Tuning a minibinder around a tyrosine loop

A tyrosine sits in a proline-rich loop of our target, a pyridoxamine 5'-phosphate oxidase N-terminal domain-containing protein from Actinomycetes. Along with two tryptophans, it gives the binding site an aromatic character.

The target sequence: MSDSESLPVAVRDRLAQEKNVWLCTVRPDGSAHVTPVWFVFLRGSWWIGTDASSVKVRNIEKFSRVSLALEDGRLPVVAEGEAVLHRGLFPEEITDAFAAKYGWDVSAPYTPDGDRVLLEVPVRRWLLAGTAQ

The starting design, a 93-residue minibinder: SVDDLNDPELVAYLRVEAIASQAELKRQTAELIASEELDEDQKEKVRKAKEYGLQLLQEILQQLANGDDPQEVRKRLVSVIGAQEQFVQEQQN

Here is the predicted structure of the unmutated complex.
Amino acid sequence: MSDSESLPVAVRDRLAQEKNVWLCTVRPDGSAHVTPVWFVFLRGSWWIGTDASSVKVRNIEKFSRVSLALEDGRLPVVAEGEAVLHRGLFPEEITDAFAAKYGWDVSAPYTPDGDRVLLEVPVRRWLLAGTAQ
Amino acid sequence: SVDDLNDPELVAYLRVEAIASQAELKRQTAELIASEELDEDQKEKVRKAKEYGLQLLQEILQQLANGDDPQEVRKRLVSVIGAQEQFVQEQQN
């Protein structure tokens, strides 16, 4: 189900080409936090690099269930899963994918003393507009 | 296309882009610092990131002036610009 090879071609193309996904995390008080992020989709997972002190990271540390939605609401691509936080060196395959898609070193901090983390979201469930997207 | 530029053309393009990026970083961070959405700790983080970003862009301009390989400088500049864009977006959300 999470294997990108089983997804409709149109969905695979959007995952490869679209810059932003809306990431929804849950705050400790149960309220939603929704923010746009850059991402790559590889091996059935969404990959997102972010500042270790961000709201999304703090939310995930407390409750790992997340949802992701691509921008075009007329042709919804929505995924649900449990986020995994990876600390330490980013895998080369992931940094290469971000470099190819965005020209950006996703592992580079914004300041010399900054810290980055890598979020992986293996997809548990897809909510797609129709079956022949 | 930028990929079709010879080395002197690429150097000229990258210089313009780096200078434009310095101006944009100043503008974006000024907006964040003026915002009532951020507290003083967050504003100080923005000031530090601005200073670091401007330093990196100045280093890129120096690399171009020193005759460093413009293809390698291009890769660095693209990454610095992307980081700038993502930093600003993360402060607003």

The binder meets the site mainly with its second and third helices. All structures and binding effects here come from computation, and none has been measured. Each round mutates the binder and compares it with the best design so far, called the reference.

Round 1 changes Phe87 to Ile in the third helix, where the ring rests against the target's Tyr110. Does this reduce predicted affinity?

Result: Yes, sharply. The variant has no reliable pose. A branched aliphatic side chain probably cannot replace the broad face that one ring offers another.

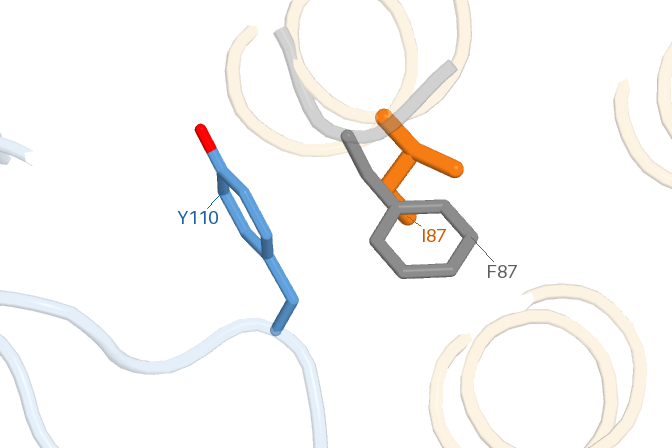
Phe87 to Ile beside Tyr110, with the old side chain gray, the new one orange and target residues blue. The close-ups each come from a single predicted structure, whose polar contacts are dashed; the text follows the consensus of the predictions, so the two can differ.

Round 2 combines Gly82 to Trp with Ala83 to Met. The glycine grazes the target's Trp38 and Trp104, and the alanine lies against its Tyr110. Does the pair improve or worsen predicted binding?

Result: It worsens it, and the binder's placement becomes uncertain. Two larger side chains may crowd the interface, though neither can be blamed individually.

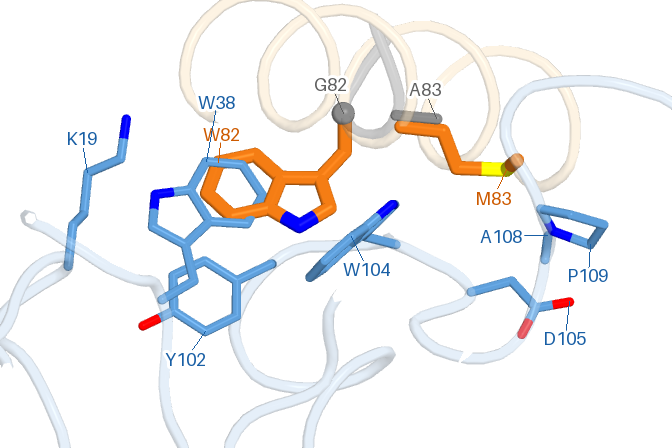
Gly82 to Trp and Ala83 to Met, laid onto the earlier pose near the target's Trp38, Trp104 and Pro109.

Round 3 changes Asn93 to Ile at the binder's tip. Asn93 touches the target's Thr35 and hydrogen-bonds through its backbone to His33. Is the predicted binder better or worse?

Result: Better, and it becomes the reference. Ile93 only brushes His33, and the binder's Glu90 loses a salt bridge to the target's Arg116, so the contacts do not explain the gain.

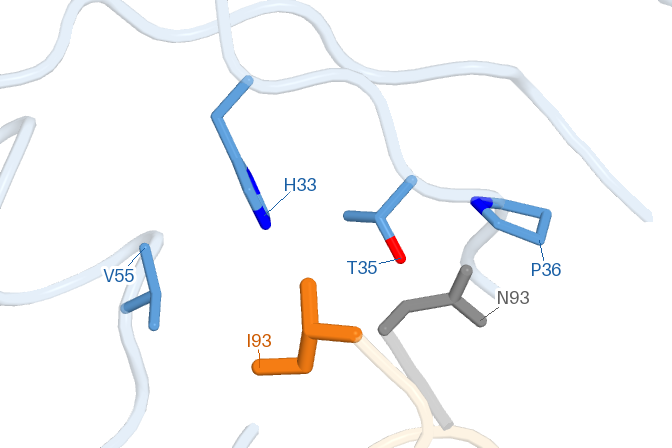
Asn93 to Ile near the target's His33, Thr35 and Pro36.

Round 4 changes Gly82 to Asn, next to the target's Trp38 and Trp104, which the glycine hardly reaches. Does this reduce predicted affinity?

Result: Yes, even though Asn82 presses against both tryptophans and hydrogen-bonds to the target's backbone at Tyr102. The spot may be too tight to take a side chain comfortably, which would also fit round 2.

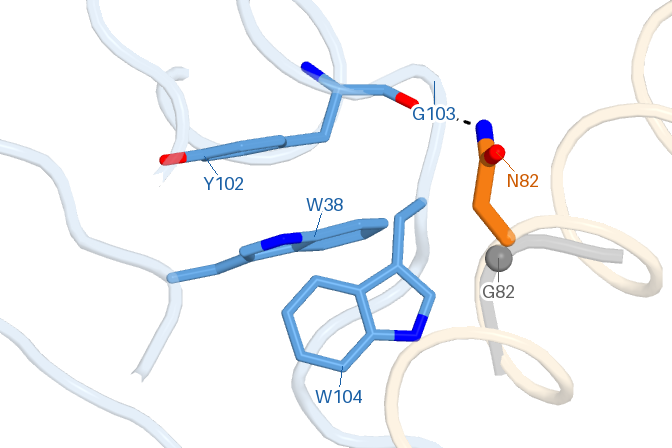
Gly82 to Asn among the target's Trp38, Tyr102 and Trp104.

Round 5 pairs Ser79 to Ala with Phe87 to Ile. Ser79 hydrogen-bonds to the target's backbone at Gly103 and Asp105, while Phe87 leans on its Tyr110. Does modelled binding improve or worsen?

Result: It worsens greatly, with no dependable pose. Ile87 did as much alone in round 1, so the effect of losing the serine hydroxyl remains unknown.

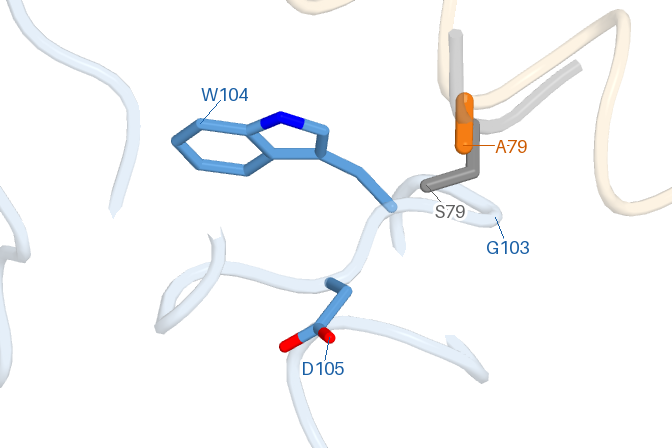
Ser79 to Ala beside the target's Gly103, Trp104 and Asp105.

Round 6 changes Tyr52 to Leu in the second helix. The tyrosine lies across the target's Tyr110, Thr111 and Pro112. Does that make a better or worse binder in the model?

Result: A far worse one. Leu52 keeps Thr111 and Pro112 but not Tyr110, and a new salt bridge from the binder's Lys48 to the target's Asp113 does not compensate. A flat ring probably fits this loop better, since aromatics stack well on proline.

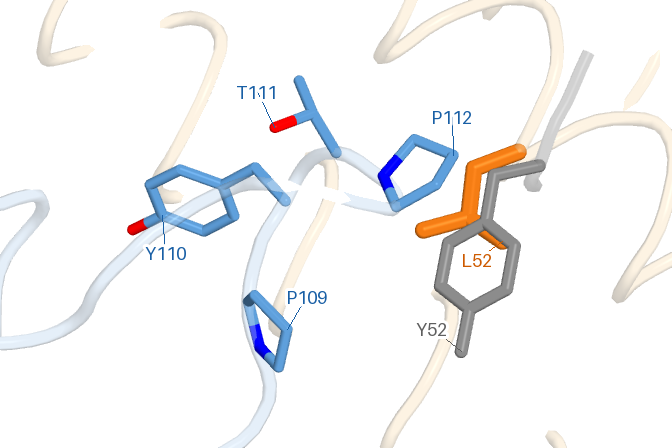
Tyr52 to Leu against the target's Tyr110, Thr111 and Pro112.

Round 7 changes Ile81 to Arg, at a third-helix position with no lasting contact with the target. Is affinity expected to fall?

Result: No, it rises, and Arg81 joins the reference. The arginine makes no consistent contact either, so the interface offers no explanation.

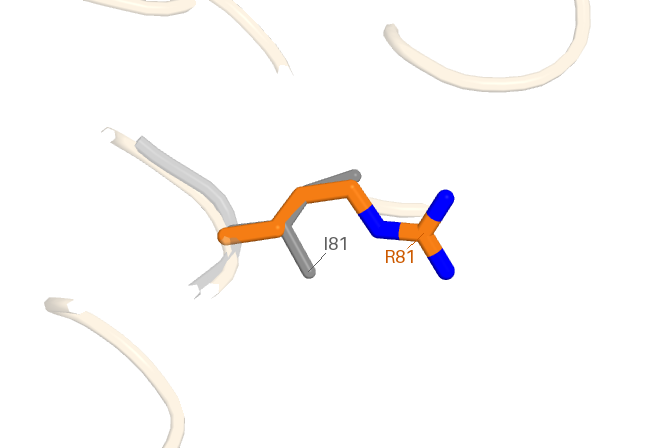
Ile81 to Arg, with no target residue close enough to draw.

Round 8 changes Lys45 to Phe in the second helix, where the lysine hydrogen-bonds to the target's Ser53. Does predicted binding improve or worsen?

Result: It improves, and Phe45 is carried forward. The ring settles against the target's Tyr110 and Thr111, while the binder's Ala83 eases away from Tyr110. Covering the loop with a rigid, nonpolar surface seems worth more than a flexible lysine's hydrogen bond.

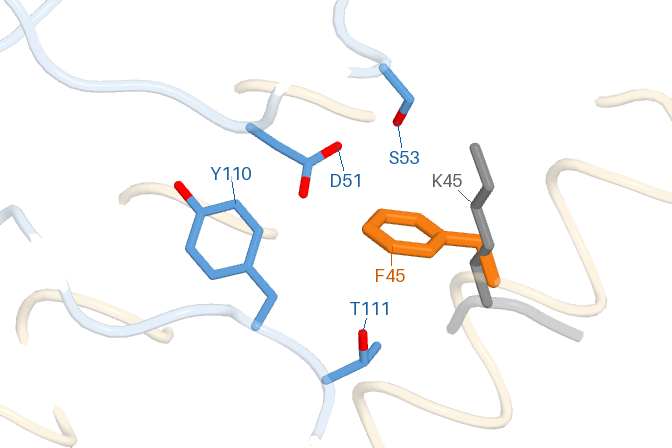
Lys45 to Phe near the target's Ser53, Tyr110 and Thr111.

Round 9 combines Ser21 to Gln with Ala83 to Asn. Ser21, in the first helix, makes no regular contact, and Ala83 now only skims the target's Trp104 and Tyr110. Is the modelled binder better or worse?

Result: Better, and both mutations enter the reference. Asn83 nestles against those two rings and hydrogen-bonds to the target's Trp104 and to its backbone at Ala108 and Pro109. The binder's Glu90 gains a salt bridge to the target's Lys56, while Gln21 stays out of contact. A small amide plausibly suits a loop with available backbone groups, but neither mutation is tested alone.

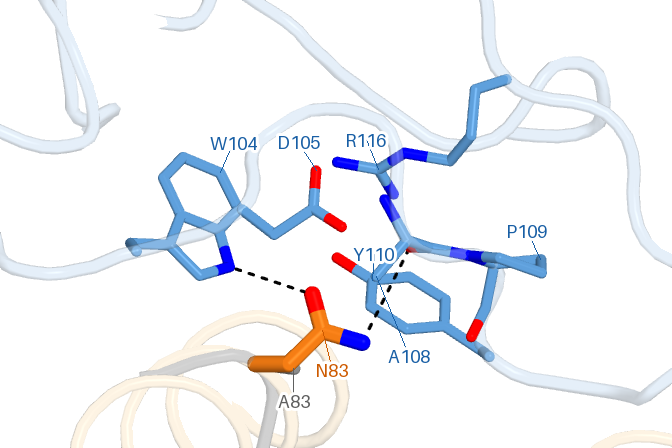
Ala83 to Asn among the target's Trp104, Ala108, Pro109 and Tyr110.

Round 10 changes Tyr52 to Lys, at the position covering the target's Tyr110, Thr111 and Pro112. Does this reduce computed affinity?

Result: Yes. Lys52 touches Thr111 and Pro112 and hydrogen-bonds to the target's Pro109 backbone, while the binder's Asn83 loses its own bond there. The binder's Lys48 also comes to rest on Thr111. As with leucine, the missing ring is the likely cost.

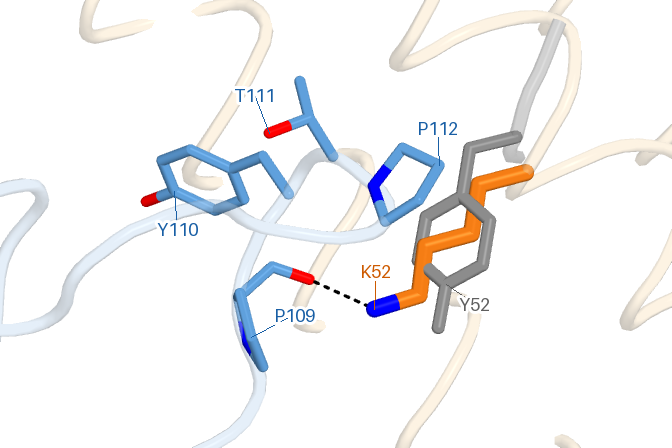
Tyr52 to Lys along the target's loop from Pro109 to Pro112.

Round 11 changes Glu85 to Asp in the third helix. Glu85 forms a salt bridge with the target's Lys19 in the starting design, but by now it merely grazes Trp38. Does predicted binding improve or worsen?

Result: Neither; it looks neutral, and the reference stands. The shorter acid has no steady partner, and there was apparently little to lose.

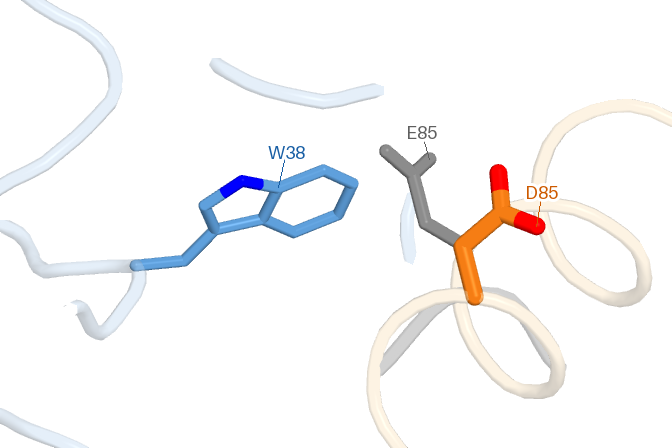
Glu85 to Asp near the target's Trp38.

Round 12 changes Glu85 to Leu, trading the acid at the edge of the target's Trp38 for a hydrophobic side chain. Should we expect a better or worse binder?

Result: Neither; the prediction stays comparable. Leu85 makes no lasting contact, and the charge here seems dispensable.

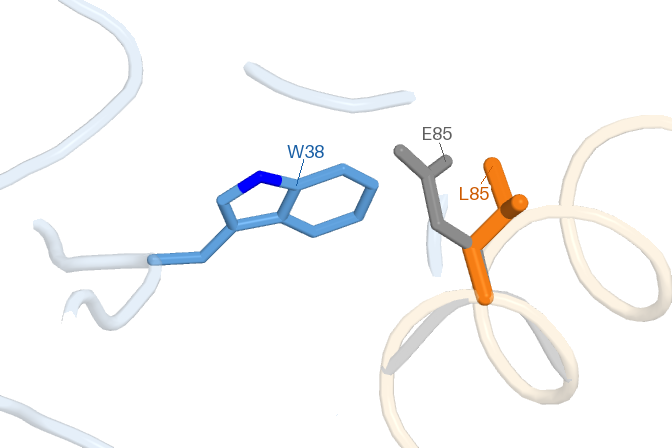
Glu85 to Leu near the target's Trp38.

Round 13 changes Tyr52 to Phe, taking the hydroxyl off the ring that covers the target's Tyr110, Thr111 and Pro112. Does predicted affinity drop?

Result: No, it stays about level, and Tyr52 remains. Phe52 touches the same residues, which suggests the hydroxyl contributes little.

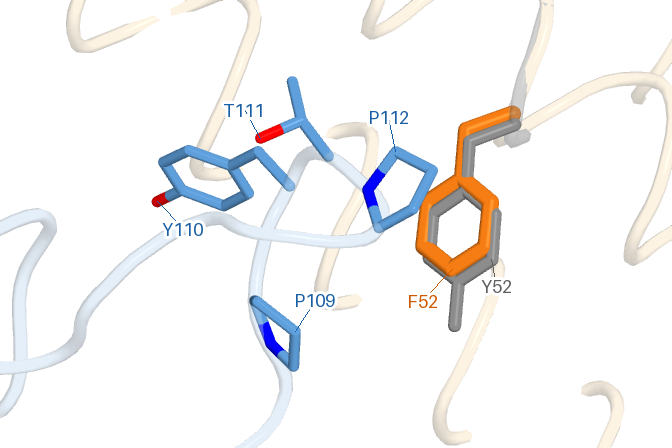
Tyr52 to Phe against the target's Tyr110, Thr111 and Pro112.

Round 14 pairs Ala49 to Asp with Glu90 to Asp. Both old residues lie against the target's Tyr110, and Glu90 also hydrogen-bonds to it and to Thr50 and forms a salt bridge with Lys56. Does computed binding improve or worsen?

Result: It worsens severely. Asp90 keeps the glutamate's partners, but Asp49 only brushes the target's Tyr110 and Thr111. Elsewhere, the binder's Gln86 and Glu85 gain contact with Tyr110 and Trp38 respectively, while its Asn83 stops resting on Trp104 and its Ile93 leaves Thr35, which it touches in the reference. A charge at position 49 may sit badly beside the tyrosine ring, or the shorter acid at 90 may pull the helix out of place; this round cannot separate the two.

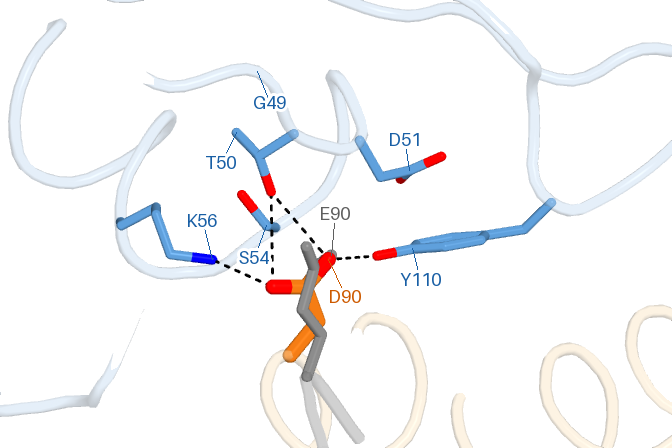
Glu90 to Asp near the target's Thr50, Lys56 and Tyr110.

Round 15 changes Lys48 to Glu, reversing a charge in the second helix that only just reaches the target's Thr111. Is the predicted binder better or worse?

Result: Neither, so Lys48 stays. Glu48 lies against the target's Thr111 and Pro112, but this position seems indifferent to the sign of its charge.

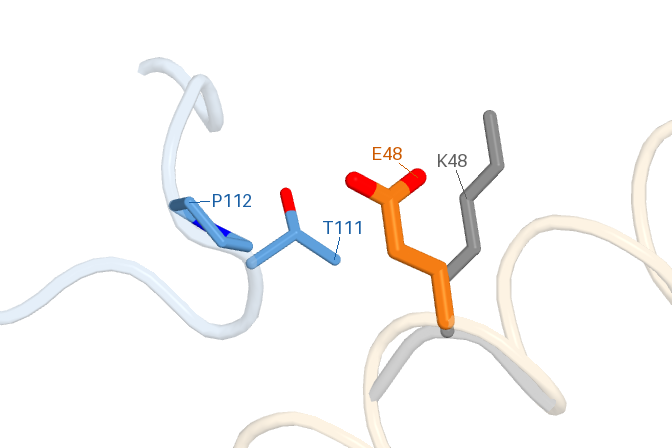
Lys48 to Glu beside the target's Thr111 and Pro112.

Round 16 changes Tyr52 to Trp, enlarging the ring over the target's Tyr110, Thr111 and Pro112. Does this reduce modelled affinity?

Result: No, it is about unchanged, and the reference holds. Like leucine, Trp52 keeps Thr111 and Pro112 without Tyr110, yet it pays no clear penalty. What seems to matter is an aromatic face on the loop, more than contact with Tyr110 itself.

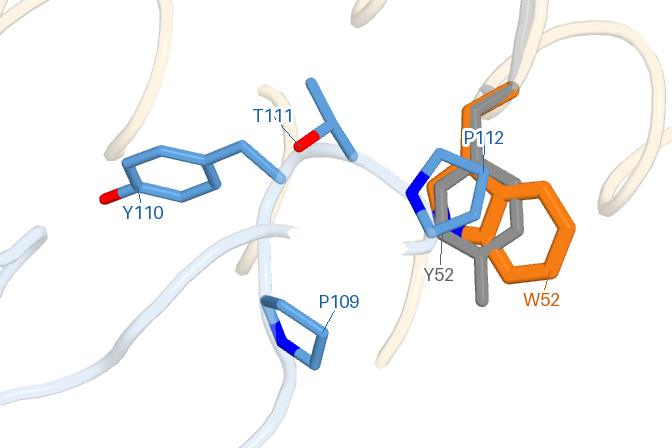
Tyr52 to Trp over the target's loop from Pro109 to Pro112.

Round 17 changes Glu90 to Val, at the position bonded to the target's Thr50, Lys56 and Tyr110. Does predicted binding improve or worsen?

Result: It worsens. Val90 comes only faintly into contact with Lys56 and Tyr110. Having no carboxylate, it forms neither the hydrogen bonds nor the salt bridge, which probably accounts for the loss.

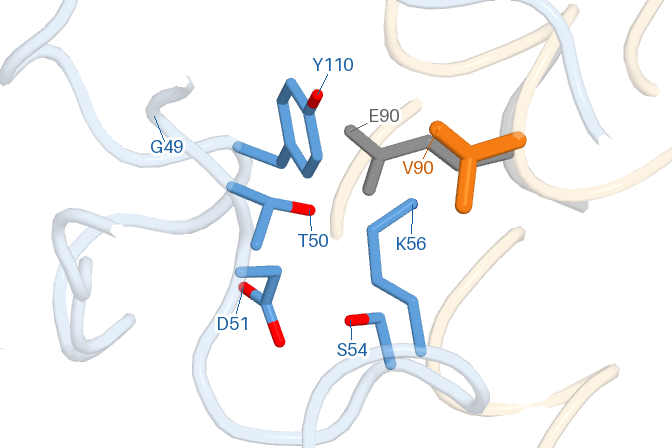
Glu90 to Val near the target's Thr50, Lys56 and Tyr110.

Round 18 changes Ile93 to Leu, where the binder's tip rests on the target's Thr35. Does the model see a better or worse binder?

Result: Neither, and Ile93 is retained. Leu93 touches the target's Thr35 and Pro36 and hydrogen-bonds through its backbone to His33. Either hydrophobic shape appears to serve.

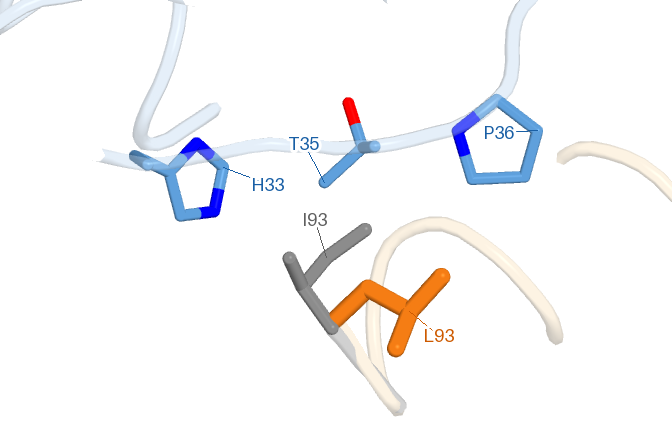
Ile93 to Leu near the target's His33, Thr35 and Pro36.

Round 19 changes Glu85 to Phe, at the position that skims the target's Trp38. Does this reduce predicted affinity?

Result: No, it stays much the same, and Glu85 remains. Phe85 does rest against Trp38, but a new contact at this seemingly peripheral spot brings no clear gain.

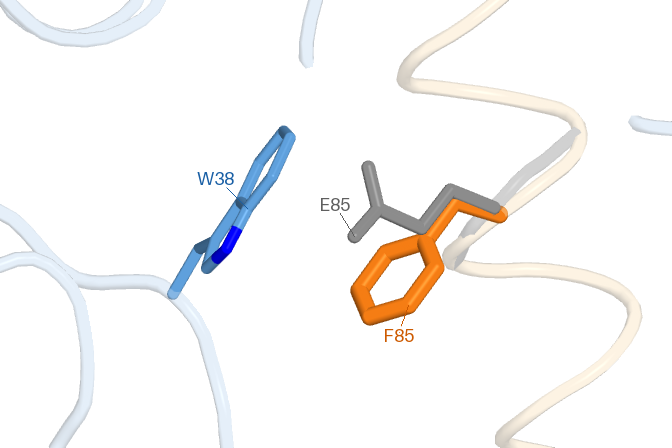
Glu85 to Phe beside the target's Trp38.

The best design overall is the reference from round 9, carrying Ser21 to Gln, Lys45 to Phe, Ile81 to Arg, Ala83 to Asn and Asn93 to Ile. It is predicted to bind far better than the start, with a confidently modelled interface.

The final sequence: SVDDLNDPELVAYLRVEAIAQQAELKRQTAELIASEELDEDQKEFVRKAKEYGLQLLQEILQQLANGDDPQEVRKRLVSVRGNQEQFVQEQQI

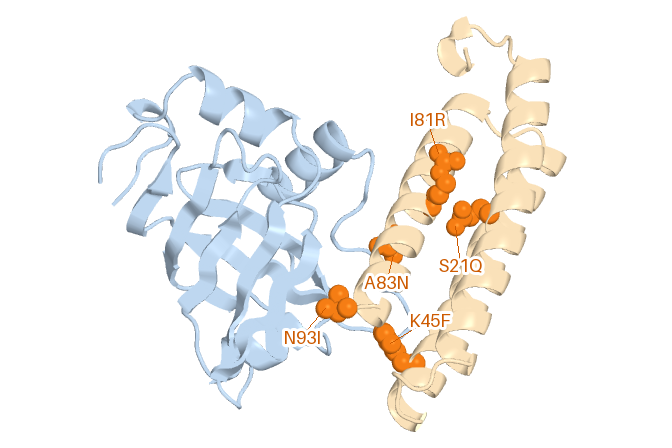
The whole final complex, with the target pale blue, the binder pale orange and side chains that differ from the start as orange spheres.

So what does this target want? The predictions favor aromatic cover for its loop from Tyr110 to Pro112: Phe at binder positions 45 and 87, and Tyr, Phe or Trp at 52. They favor polar partners alongside, with Glu90 engaging the target's Thr50, Lys56 and Tyr110, and probably Asn83 bonding to its Trp104 and loop backbone. The binder's Val78, Ser79, Gln86 and Gln89 complete the interface, though none is tested alone.

The predictions also favor Gly at binder position 82, Ile or Leu at 93 and, for unclear reasons, Arg at 81, while 48 and 85 tolerate the changes tried. They argue against Ile at 87, Leu or Lys at 52, added bulk at 82, Val at 90, and Asp at 49 and 90 together.